User: What surface does this antibody Fv cover on its target, a DUF2267 domain-containing protein from Myxococcota?

Target: MATLVEQIGKDPVRPQVIADCVDLIDAQVKQKGFMIKSAYAMIKGIKKKFIPEVVDTLLDDWLGKIQPHYDKWAATSISPPASSFSDYVIARSDDVAEDLLSVTDARAEKTSHTTAKKMYGRMRAGAKKDVIEAMPELSKMIERHLAAIPKSAAQ

Starting Fv: VH: QVQLVQSGAEVKKPGASVKVSCKASGYTSPFSYINWMRQAPGQGLEWMGWIFPDLGLTTYADKFQGRVTFTLDTSISTAYMELSRLRSDDTAVYYCARPVKNEDDGKEAVIWGQGTLVTVSS VL: DVVMTQSPLSLPVTLGQPASISCRSSQSFEDTDEFSFLHWYLQKPGQSPQLLIYEDSKRASGVPDRFSGSGSGTDFTLKISRVEAEDVGVYYCMQAIGIYLTFGQGTKLEIK

Here is the predicted structure of the unmutated complex.
């Protein structure tokens, strides 16, 4: 049985998964206040590939954190189907959001850049709320990519 | 409530430098930034650039590149704009501004300082 | 470089009547990042500017509902449904595109 990383975290699917993740981040930022949107636009203007590169760096780890939740859902969906993957993770959104943020938590702990570490700490609580709010679109994005994999590739 | 209080009016000679301060009170977010603008007498607003202190990012408008420097002293919550090699056409009111979200109605606002008149004359 | 052109530059209006101010950008938002924004400011006599409308059409904190903004692409409009004496001042549009901000020339609104 292929993992999420093996199915949607590799070529040729990976570039579109990265692009979709960037779209999710953009959508979340669009809901933010004036200050956050302006900062995001400035960062993108100075370094156009910054956000896609961050996503590419973290994607395998994020899919790895989602994998146990996907496996549990798949096991509980055998007979009869209990709920969609999206419904399953929404019901567990607090735990799933903490698992996803544990990836960035670990990266922030390892950095020697004091300013970046302080910035992450200030953003961390608000980041959990943002991930929870994005959970429906995040889980649908994963389902869409898995459904689009040709049968011969998925085997 | 956030307020921006700027330093007092200054009279300078051509070729000198001026440093305008902008002291903030109240809350700042992790992505807070400060814009600097100026307004020559009888003229419109002109953007000079912005600084994101928490990110260490600074952008200057092309017209001012090489003559303007933005700095921040976080210990006293004060931003500074320094303009060098002053000319008579640098006579203007200089403003600092930053965004803020009004907690009472959840709407956006921009807080502007009161302005600092800098007069450059021989 | 983006140029913001306002029309009219002078706007005498009768108290209680509507007013309309246009702002045109030399560069379309379609040619820029999705985070490009158009804002409107009012500078009353002797005061610092204050934000009226942000992101094309959203009213800023404390702004009466007689102020409205509309437009997209390169063409934007500020409307005042019923001008009051306190509305006197200079109105500026401002566009944020990329890492730069640009003001229009201003429209001076006066009561006839």
């Amino acid at each position: 049985m292929a993992t999420l990383v093996e199915q949607i975290g590799k070529d040729p699917v990976r570039p579109q998964v990265i692009a979709d993740c960037v779209d999710l981040i953009d959508a979340q930022v669009k809901q933010k206040g004036f200050m956050i949107k302006s900062a995001y636009a400035m960062i993108k203007g100075i370094k156009k590939k910054f956000i896609p590169e961050v996503v590419d760096t973290l994607l395998d780890d994020w899919l790895g954190k989602i994998q146990p939740h996907y496996d549990k859902w798949a096991a509980t969906s055998i007979s009869p189907p209990a709920s969609s993957f999206s419904d399953y993770v929404i019901a567990r959104s607090d735990d799933v959001a903490e698992d996803l943020l544990s990836v960035t938590d670990a990266r922030a702990e390892k950095t020697s850049h004091t300013t970046a570490k302080k910035m992450y700490g200030r953003m961390r609580a608000g980041a959990k709320k943002d991930v929870i709010e994005a959970m429906p679109e995040l889980s649908k994005m994963i389902e869409r990519h898995l459904a689009a994999i040709p049968k011969s590739a998925a085997q | 409530q956030v307020q921006l209080v700027q330093s007092g009016a200054e009279v300078k000679k051509p070729g000198a430098s001026v440093k305008v301060s902008c002291k903030a009170s109240g809350y700042t977010s992790p992505f807070s930034y400060i814009n600097w603008m100026r307004q020559a007498p009888g003229q419109g607003l002109e953007w000079m650039g912005w600084i994101f202190p928490d990110l260490g990012l600074t952008t200057y408008a092309d017209k001012f590149q090489g003559r303007v420097t933005f700095t921040l002293d976080t210990s006293i919550s004060t931003a500074y704009m320094e303009l060098s090699r002053l000319r008579s056409d640098d006579t203007a009111v200089y403003y600092c501004a930053r965004p803020v979200k009004n907690e009472d109605d959840g709407k956006e606002a921009v807080i502007w300082g009161q302005g600092t008149l800098v007069t450059v004359s021989s | 470089d983006v140029v913001m052109t306002q029309s009219p530059l002078s706007l005498p209006v009768t108290l209680g009547q509507p007013a309309s101010i246009s702002c045109r950008s030399s560069q379309s938002f379609e040619d820029t990042d999705e985070f490009s924004f158009l804002h409107w400011y009012l500078q009353k006599p002797g005061q610092s500017p204050q934000l009226l409308i942000y992101e094309d059409s959203k009213r800023a904190s404390g702004v009466p509902d007689r102020f409205s903004g509309s437009g997209s692409g390169t063409d934007f409009t500020l409307k005042i449904s019923r001008v009051e004496a306190e509305d006197v001042g200079v109105y500026y549009c401002m566009q944020a595109i990329g890492i730069y901000l640009t003001f229009g020339q201003g429209t001076k609104l006066e009561i006839k």

Reply: It covers a mostly helical, largely hydrophobic patch. Target Phe34, Met35, Met42, Ile43, Ile46, Met119 and Met123 supply nonpolar surface, while Ser38, Lys30, Lys37 and Arg122 add polar and charged groups. All structures and binding outcomes here are computational predictions, and none has been measured. Binder residues are marked VH or VL, and numbering is sequential along each chain.

User: Is there any binding penalty from VH Leu57Asp in the first round?

Reply: Yes, a large predicted penalty. In CDR-H2, VH Leu57 rests against target Met42, Ile43 and Ile46. The variant cannot be placed reliably, so its contacts are unknown, but burying a carboxylate among those greasy side chains is probably costly. The starting design remains the baseline.

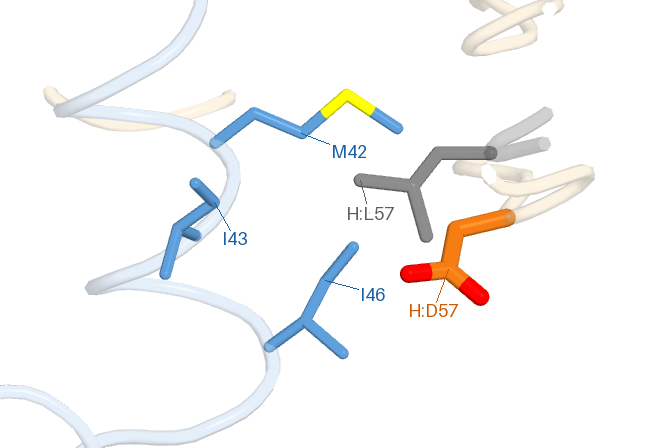
VH Leu57Asp is shown with the old side chain in gray, the new one in orange, and target Met42, Ile43 and Ile46 in blue. The close-ups each come from a single predicted structure, whose polar contacts are dashed; the discussion ignores those that don't recur across predictions.

User: How does VL Leu101Arg change binding?

Reply: It boosts predicted binding. The leucine in CDR-L3 has no consistent contact with the target, whereas arginine just reaches target Ser38. A longer, polar side chain may suit that hydroxyl, though so faint a contact hardly explains the gain. VH Pro30 also loses touch with target Met119. The mutation joins the baseline.

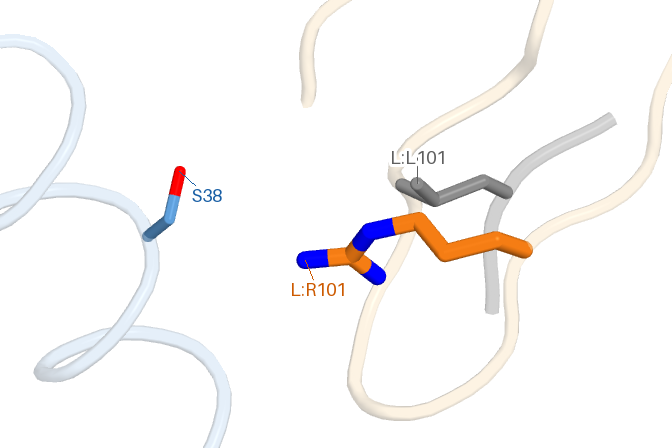
VL Leu101Arg is shown beside target Ser38.

User: Is VH Pro99Glu/VL Ile99Phe harmful or helpful to the complex?

Reply: Harmful, by prediction, so the baseline stands. In CDR-H3, glutamate retains the proline's contacts with target Phe34 and Met35 and adds a hydrogen bond to the Met35 backbone. In CDR-L3, phenylalanine meets target Met42, Gly45 and Ile46, just as isoleucine does. Burying a charge or fitting a larger ring could outweigh the new bond, but this round cannot separate the two.

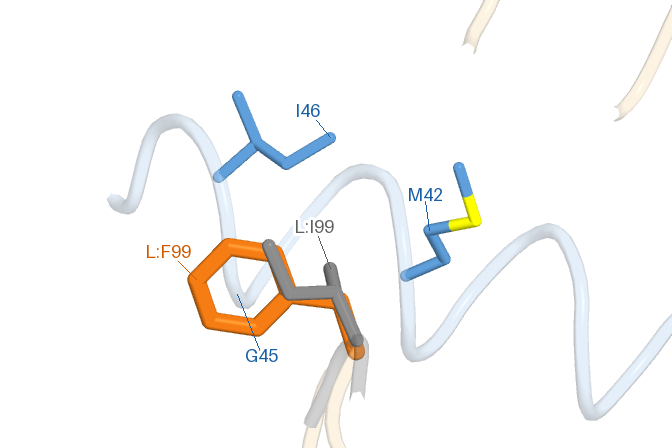
VL Ile99Phe is shown with target Met42, Gly45 and Ile46.

User: VH Phe52Asp/VH Glu108Trp: keep or toss?

Reply: Toss; predicted binding is far worse. In the baseline, VH Phe52 in CDR-H2 covers target Ala39 and Met42. VH Glu108 in CDR-H3 lies against target Gly33 and Phe34 and hydrogen-bonds to the latter's backbone. No dependable arrangement emerges for the variant. One mutation brings charge to a nonpolar surface and the other removes a hydrogen-bond acceptor, so either or both could be responsible.

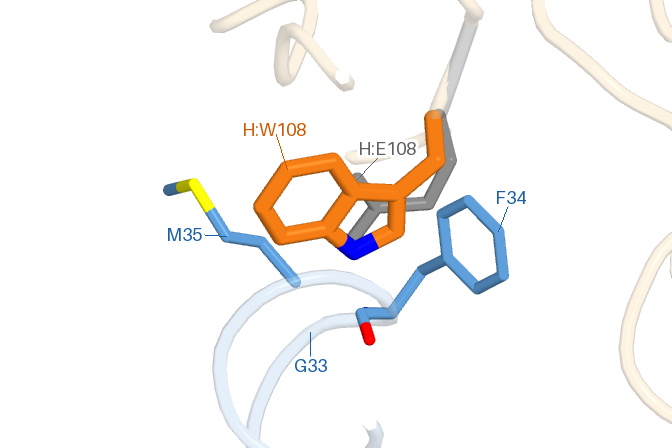
VH Glu108Trp is shown near target Gly33, Phe34 and Met35, with the variant overlaid on the baseline's pose.

User: Does VL Glu55Trp carry a binding penalty?

Reply: Yes, a penalty is predicted. This CDR-L2 glutamate forms a salt bridge with target Lys37. Tryptophan instead lies against target Gly33, Phe34 and Lys37, and VL Lys58 no longer sits near the like charge of Lys37. Those apparent benefits seem not to repay the loss of a polar partner, and the baseline keeps glutamate.

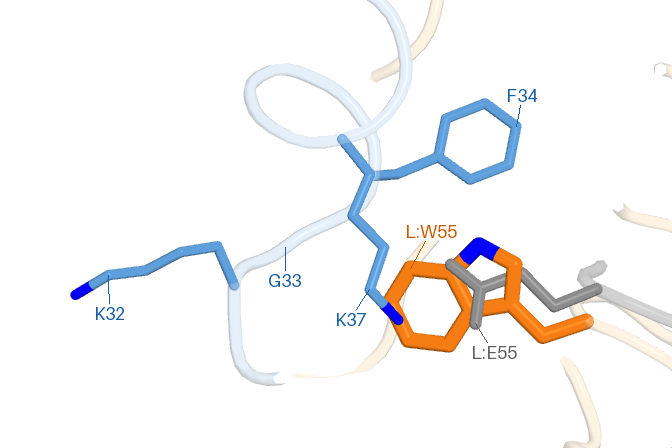
VL Glu55Trp is shown with target Lys32, Gly33, Phe34 and Lys37.

User: Briefly, what does VH Asp54Leu do to binding?

Reply: It strengthens computed binding and is carried forward. The aspartate in CDR-H2 sits against target Met119, which leucine only grazes. The added contacts are nearby: VH Pro30 with target Met119, VH Phe52 with target Ile43, and VH Leu55 with target Phe50. Meanwhile, VL Phe35 loses target Asp26. Removing a charge plausibly lets the loop settle onto this hydrophobic surface.

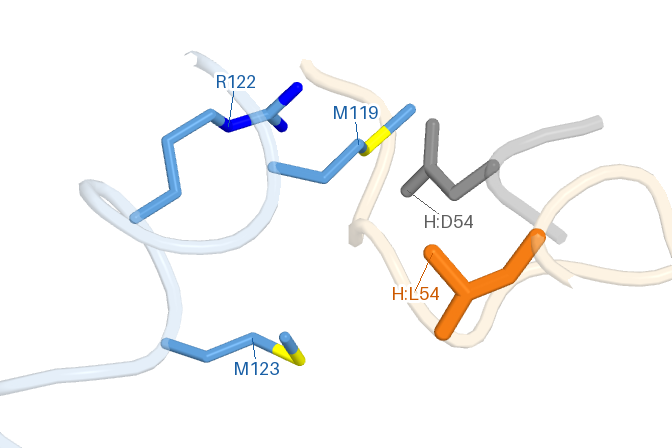
VH Asp54Leu is shown with target Met119, Arg122 and Met123.

User: Does VL His39Ile help or harm the complex?

Reply: Neither; the prediction is roughly neutral. Both side chains touch target Phe34 from CDR-L1, so the histidine ring appears dispensable. VL Phe37 and VL Glu55 also gain contact with that phenylalanine, without evident benefit. The baseline keeps histidine.

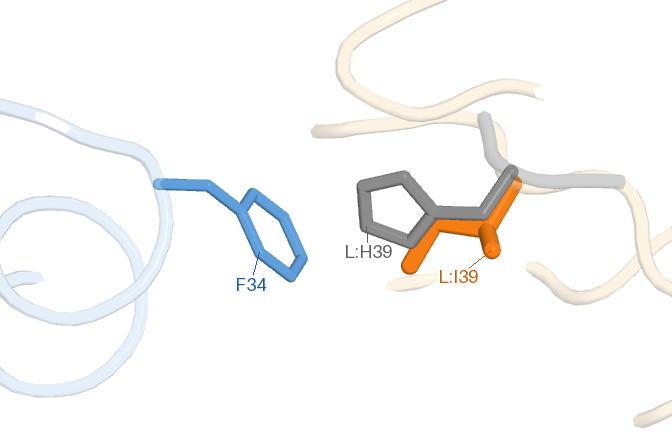
VL His39Ile is shown beside target Phe34.

User: Binding-wise, is VH Ala109Gly/VL Phe35Tyr one to keep or toss?

Reply: Keep; modelled binding improves, and both enter the baseline. In CDR-L1, tyrosine preserves the phenylalanine's contacts with target Val29, Lys30 and Lys37, gives up Tyr40, and hydrogen-bonds to the Lys30 backbone. In CDR-H3, glycine brushes target Phe34, where alanine has no lasting contact.

Elsewhere, VH Glu108 gains a hydrogen bond to the target Met35 backbone, and VH Leu54 and VH Leu57 pick up target Met123 and Met42, respectively. VL Glu34 loses its salt bridge to target Lys30, and VH Pro30 leaves target Met119. The new backbone bonds may explain the gain, but neither mutation can take the credit alone.

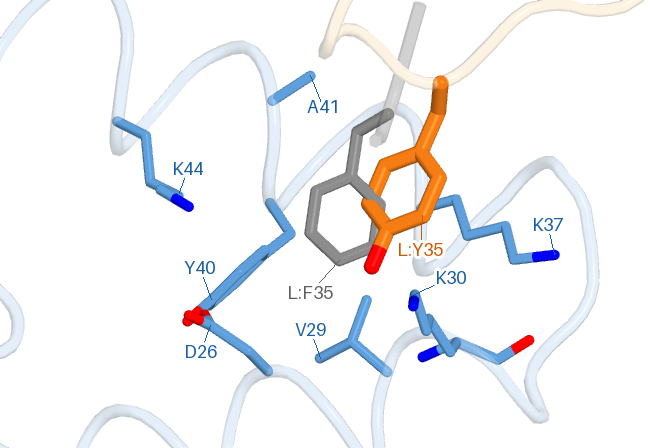
VL Phe35Tyr is shown among target residues including Val29, Lys30, Lys37 and Tyr40.

User: Any binding cost to VH Pro99Gly?

Reply: Yes, binding is expected to weaken. Proline nestles against target Phe34 and Met35, while glycine only skims Met35, and VH Ser29 loses that methionine too. Glycine offers less nonpolar surface and probably loosens CDR-H3. The baseline is unchanged.

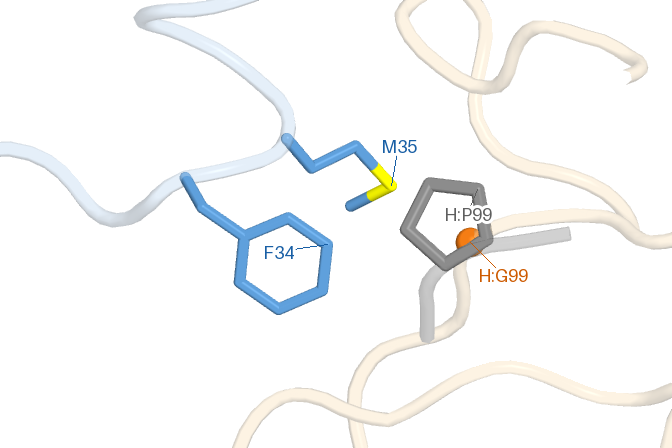
VH Pro99Gly is shown with target Phe34 and Met35.

User: How does VH Pro99Ile affect binding?

Reply: It erodes predicted binding, so proline stays. Isoleucine still meets target Phe34 and Met35, but the surrounding contacts shift. VH Tyr33 loses target Met35, VH Trp50 loses target Ser38, and VH Pro30 trades target Arg122 for Met119, while VH Phe31 gains target Met35 and Ala39. Taken with glycine, this suggests that proline's compact, rigid shape matters beyond its hydrophobicity.

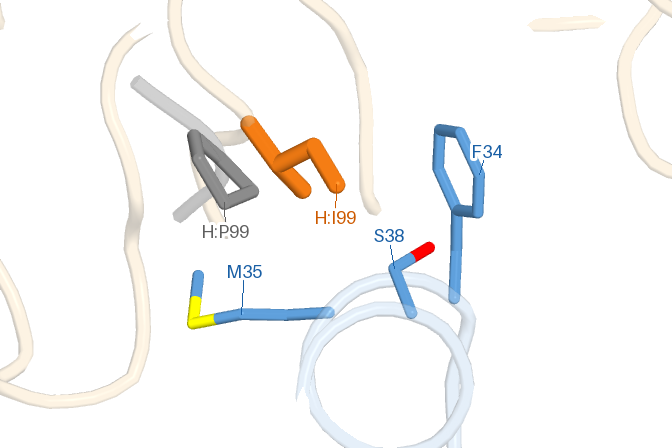
VH Pro99Ile is shown with target Phe34, Met35 and Ser38.

User: Is VH Tyr33Pro helpful or harmful?

Reply: Very harmful in the predictions, and it is not retained. The CDR-H1 tyrosine lies against target Met35 and Ser38 and hydrogen-bonds to that serine, whereas proline makes no stable contact. Among other shifts, VL Tyr35 loses its bond to the target Lys30 backbone. Losing both ring and hydroxyl probably hurts, and proline may also distort the binder's backbone.

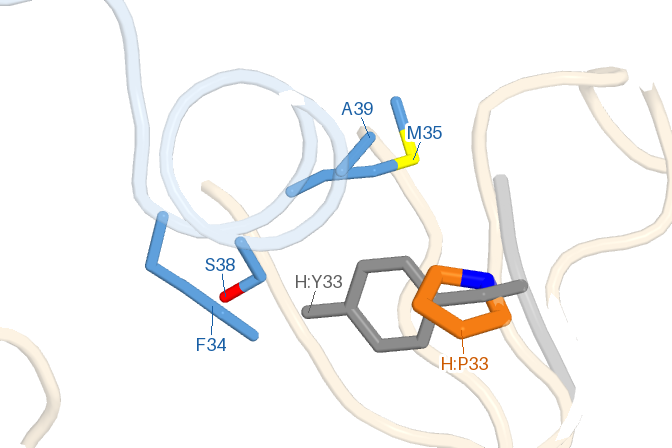
VH Tyr33Pro is shown with target Phe34, Met35, Ser38 and Ala39.

User: Keep or toss VH Gly109Tyr?

Reply: Either, since computed binding is about the same. Tyrosine, like glycine, only grazes target Phe34. VL Leu51 gains contact with that residue, and VH Pro30 loses target Arg122. The position seems peripheral enough to accept very different sizes. Glycine remains in the baseline.

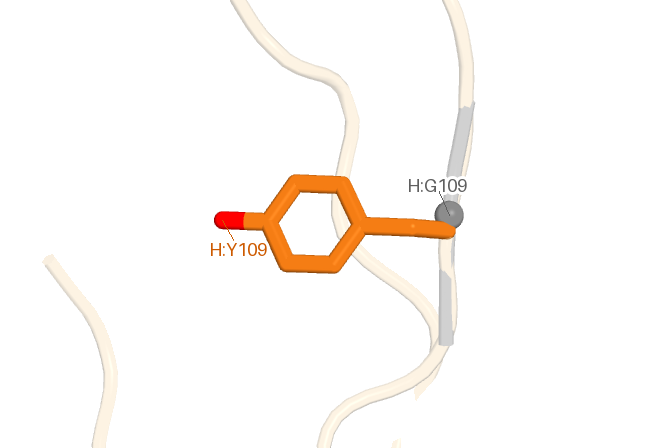
VH Gly109Tyr is shown with no target residue near enough to draw.

User: Is there a binding penalty for VH Pro99Gly/VL Glu34Asp?

Reply: Yes, the pair is predicted to bind less well, and neither is adopted. Glycine again gives up the proline's fit against target Phe34 and Met35. At VL position 34 in CDR-L1, neither acid steadily engages the target, though neighbouring VL Tyr35 loses its bond to the target Lys30 backbone. Because VH Pro99Gly is unfavourable alone, it could account for this result.

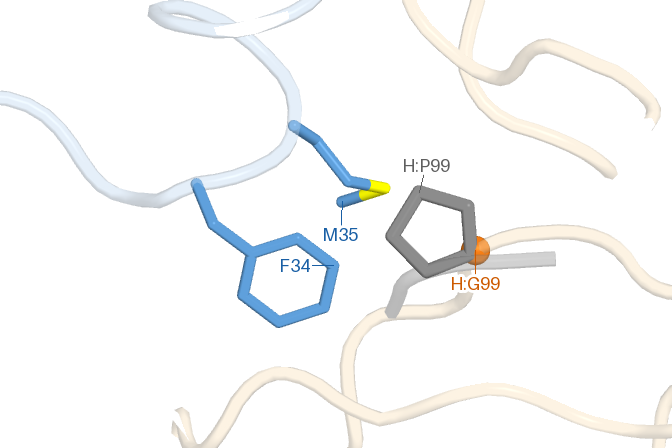
VH Pro99Gly, from the paired variant, is shown with target Phe34 and Met35.

User: How does VH Pro30Ala change binding?

Reply: It leaves predicted binding about as is. This CDR-H1 proline touches target Arg122 and Met123, while alanine touches Met119 and Met123, so another small nonpolar residue seems adequate. VH Leu54 loses target Met123, and VH Tyr33 loses its hydrogen bond to target Ser38, hinting that this bond is not the tyrosine's main contribution. The baseline stays the same.

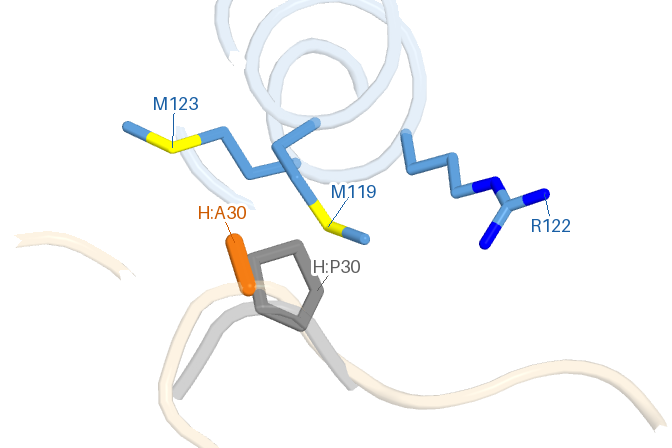
VH Pro30Ala is shown with target Met119, Arg122 and Met123.

User: Does VH Trp50Ile/VL Glu55Ile harm or help the complex?

Reply: It harms the modelled complex, so the baseline holds. VH Trp50 in CDR-H2 spans target Ser38 and Met42, but isoleucine reaches only Met42. VL Glu55, which in this baseline hydrogen-bonds to the target Phe34 backbone, gives way to a side chain that simply rests on Gly33 and Phe34. VL Phe37 also loses target Lys37, and VL Tyr35 its backbone bond. Reduced coverage and lost polar bonds may both contribute, in unknown shares.

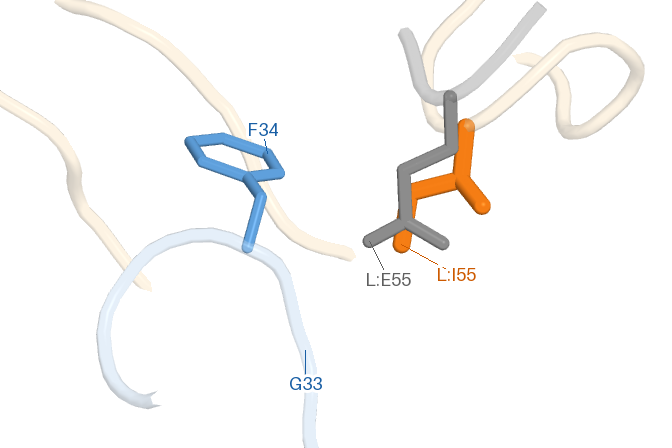
VL Glu55Ile is shown with target Gly33 and Phe34.

User: Which design ranks best overall?

Reply: The one carrying VH Asp54Leu/VH Ala109Gly/VL Phe35Tyr/VL Leu101Arg. Its predicted binding is far better than the starting design's, with moderate confidence in the modelled interface.

Final Fv: VH: QVQLVQSGAEVKKPGASVKVSCKASGYTSPFSYINWMRQAPGQGLEWMGWIFPLLGLTTYADKFQGRVTFTLDTSISTAYMELSRLRSDDTAVYYCARPVKNEDDGKEGVIWGQGTLVTVSS VL: DVVMTQSPLSLPVTLGQPASISCRSSQSFEDTDEYSFLHWYLQKPGQSPQLLIYEDSKRASGVPDRFSGSGSGTDFTLKISRVEAEDVGVYYCMQAIGIYRTFGQGTKLEIK

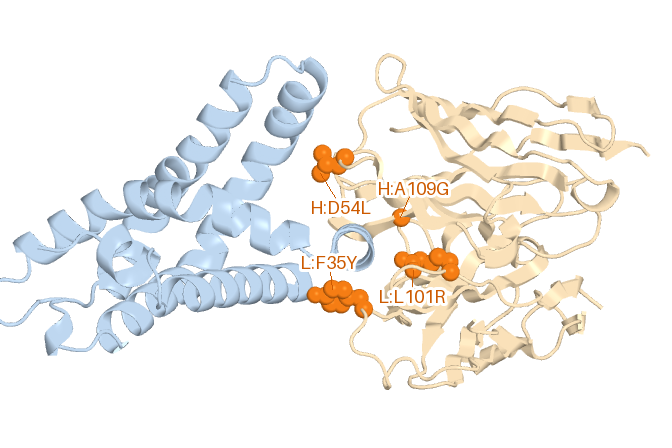
The whole final complex is shown with the target in pale blue, the binder in pale orange, and side chains that differ from the start as orange spheres.

User: What does this target want from a binder?

Reply: The predictions favor a hydrophobic CDR-H2, with aromatic VH Trp50 and Phe52 and aliphatic VH Leu54, Leu55 and Leu57 covering target Met42, Ile43, Ile46, Met119 and Met123. Around target Phe34 and Met35, they favor compact VH Pro99 and the ring of VH Tyr33.

They also favor polar groups that have partners: VH Glu108 and VL Glu55 at the target backbone around Phe34, VL Tyr35 at the target Lys30 backbone, and VL Arg101, which hydrogen-bonds to target Ser38 in the final model. The case for VH Trp50, VH Phe52, VH Glu108 and VL Tyr35 is less certain because it rests on paired mutations.

VH positions 30 and 109 and VL position 39 tolerate the substitutions tried. The predictions argue against putting aspartate on the hydrophobic face of CDR-H2, replacing VH Pro99, placing proline at VH position 33, or trading the bonded glutamates for nonpolar bulk.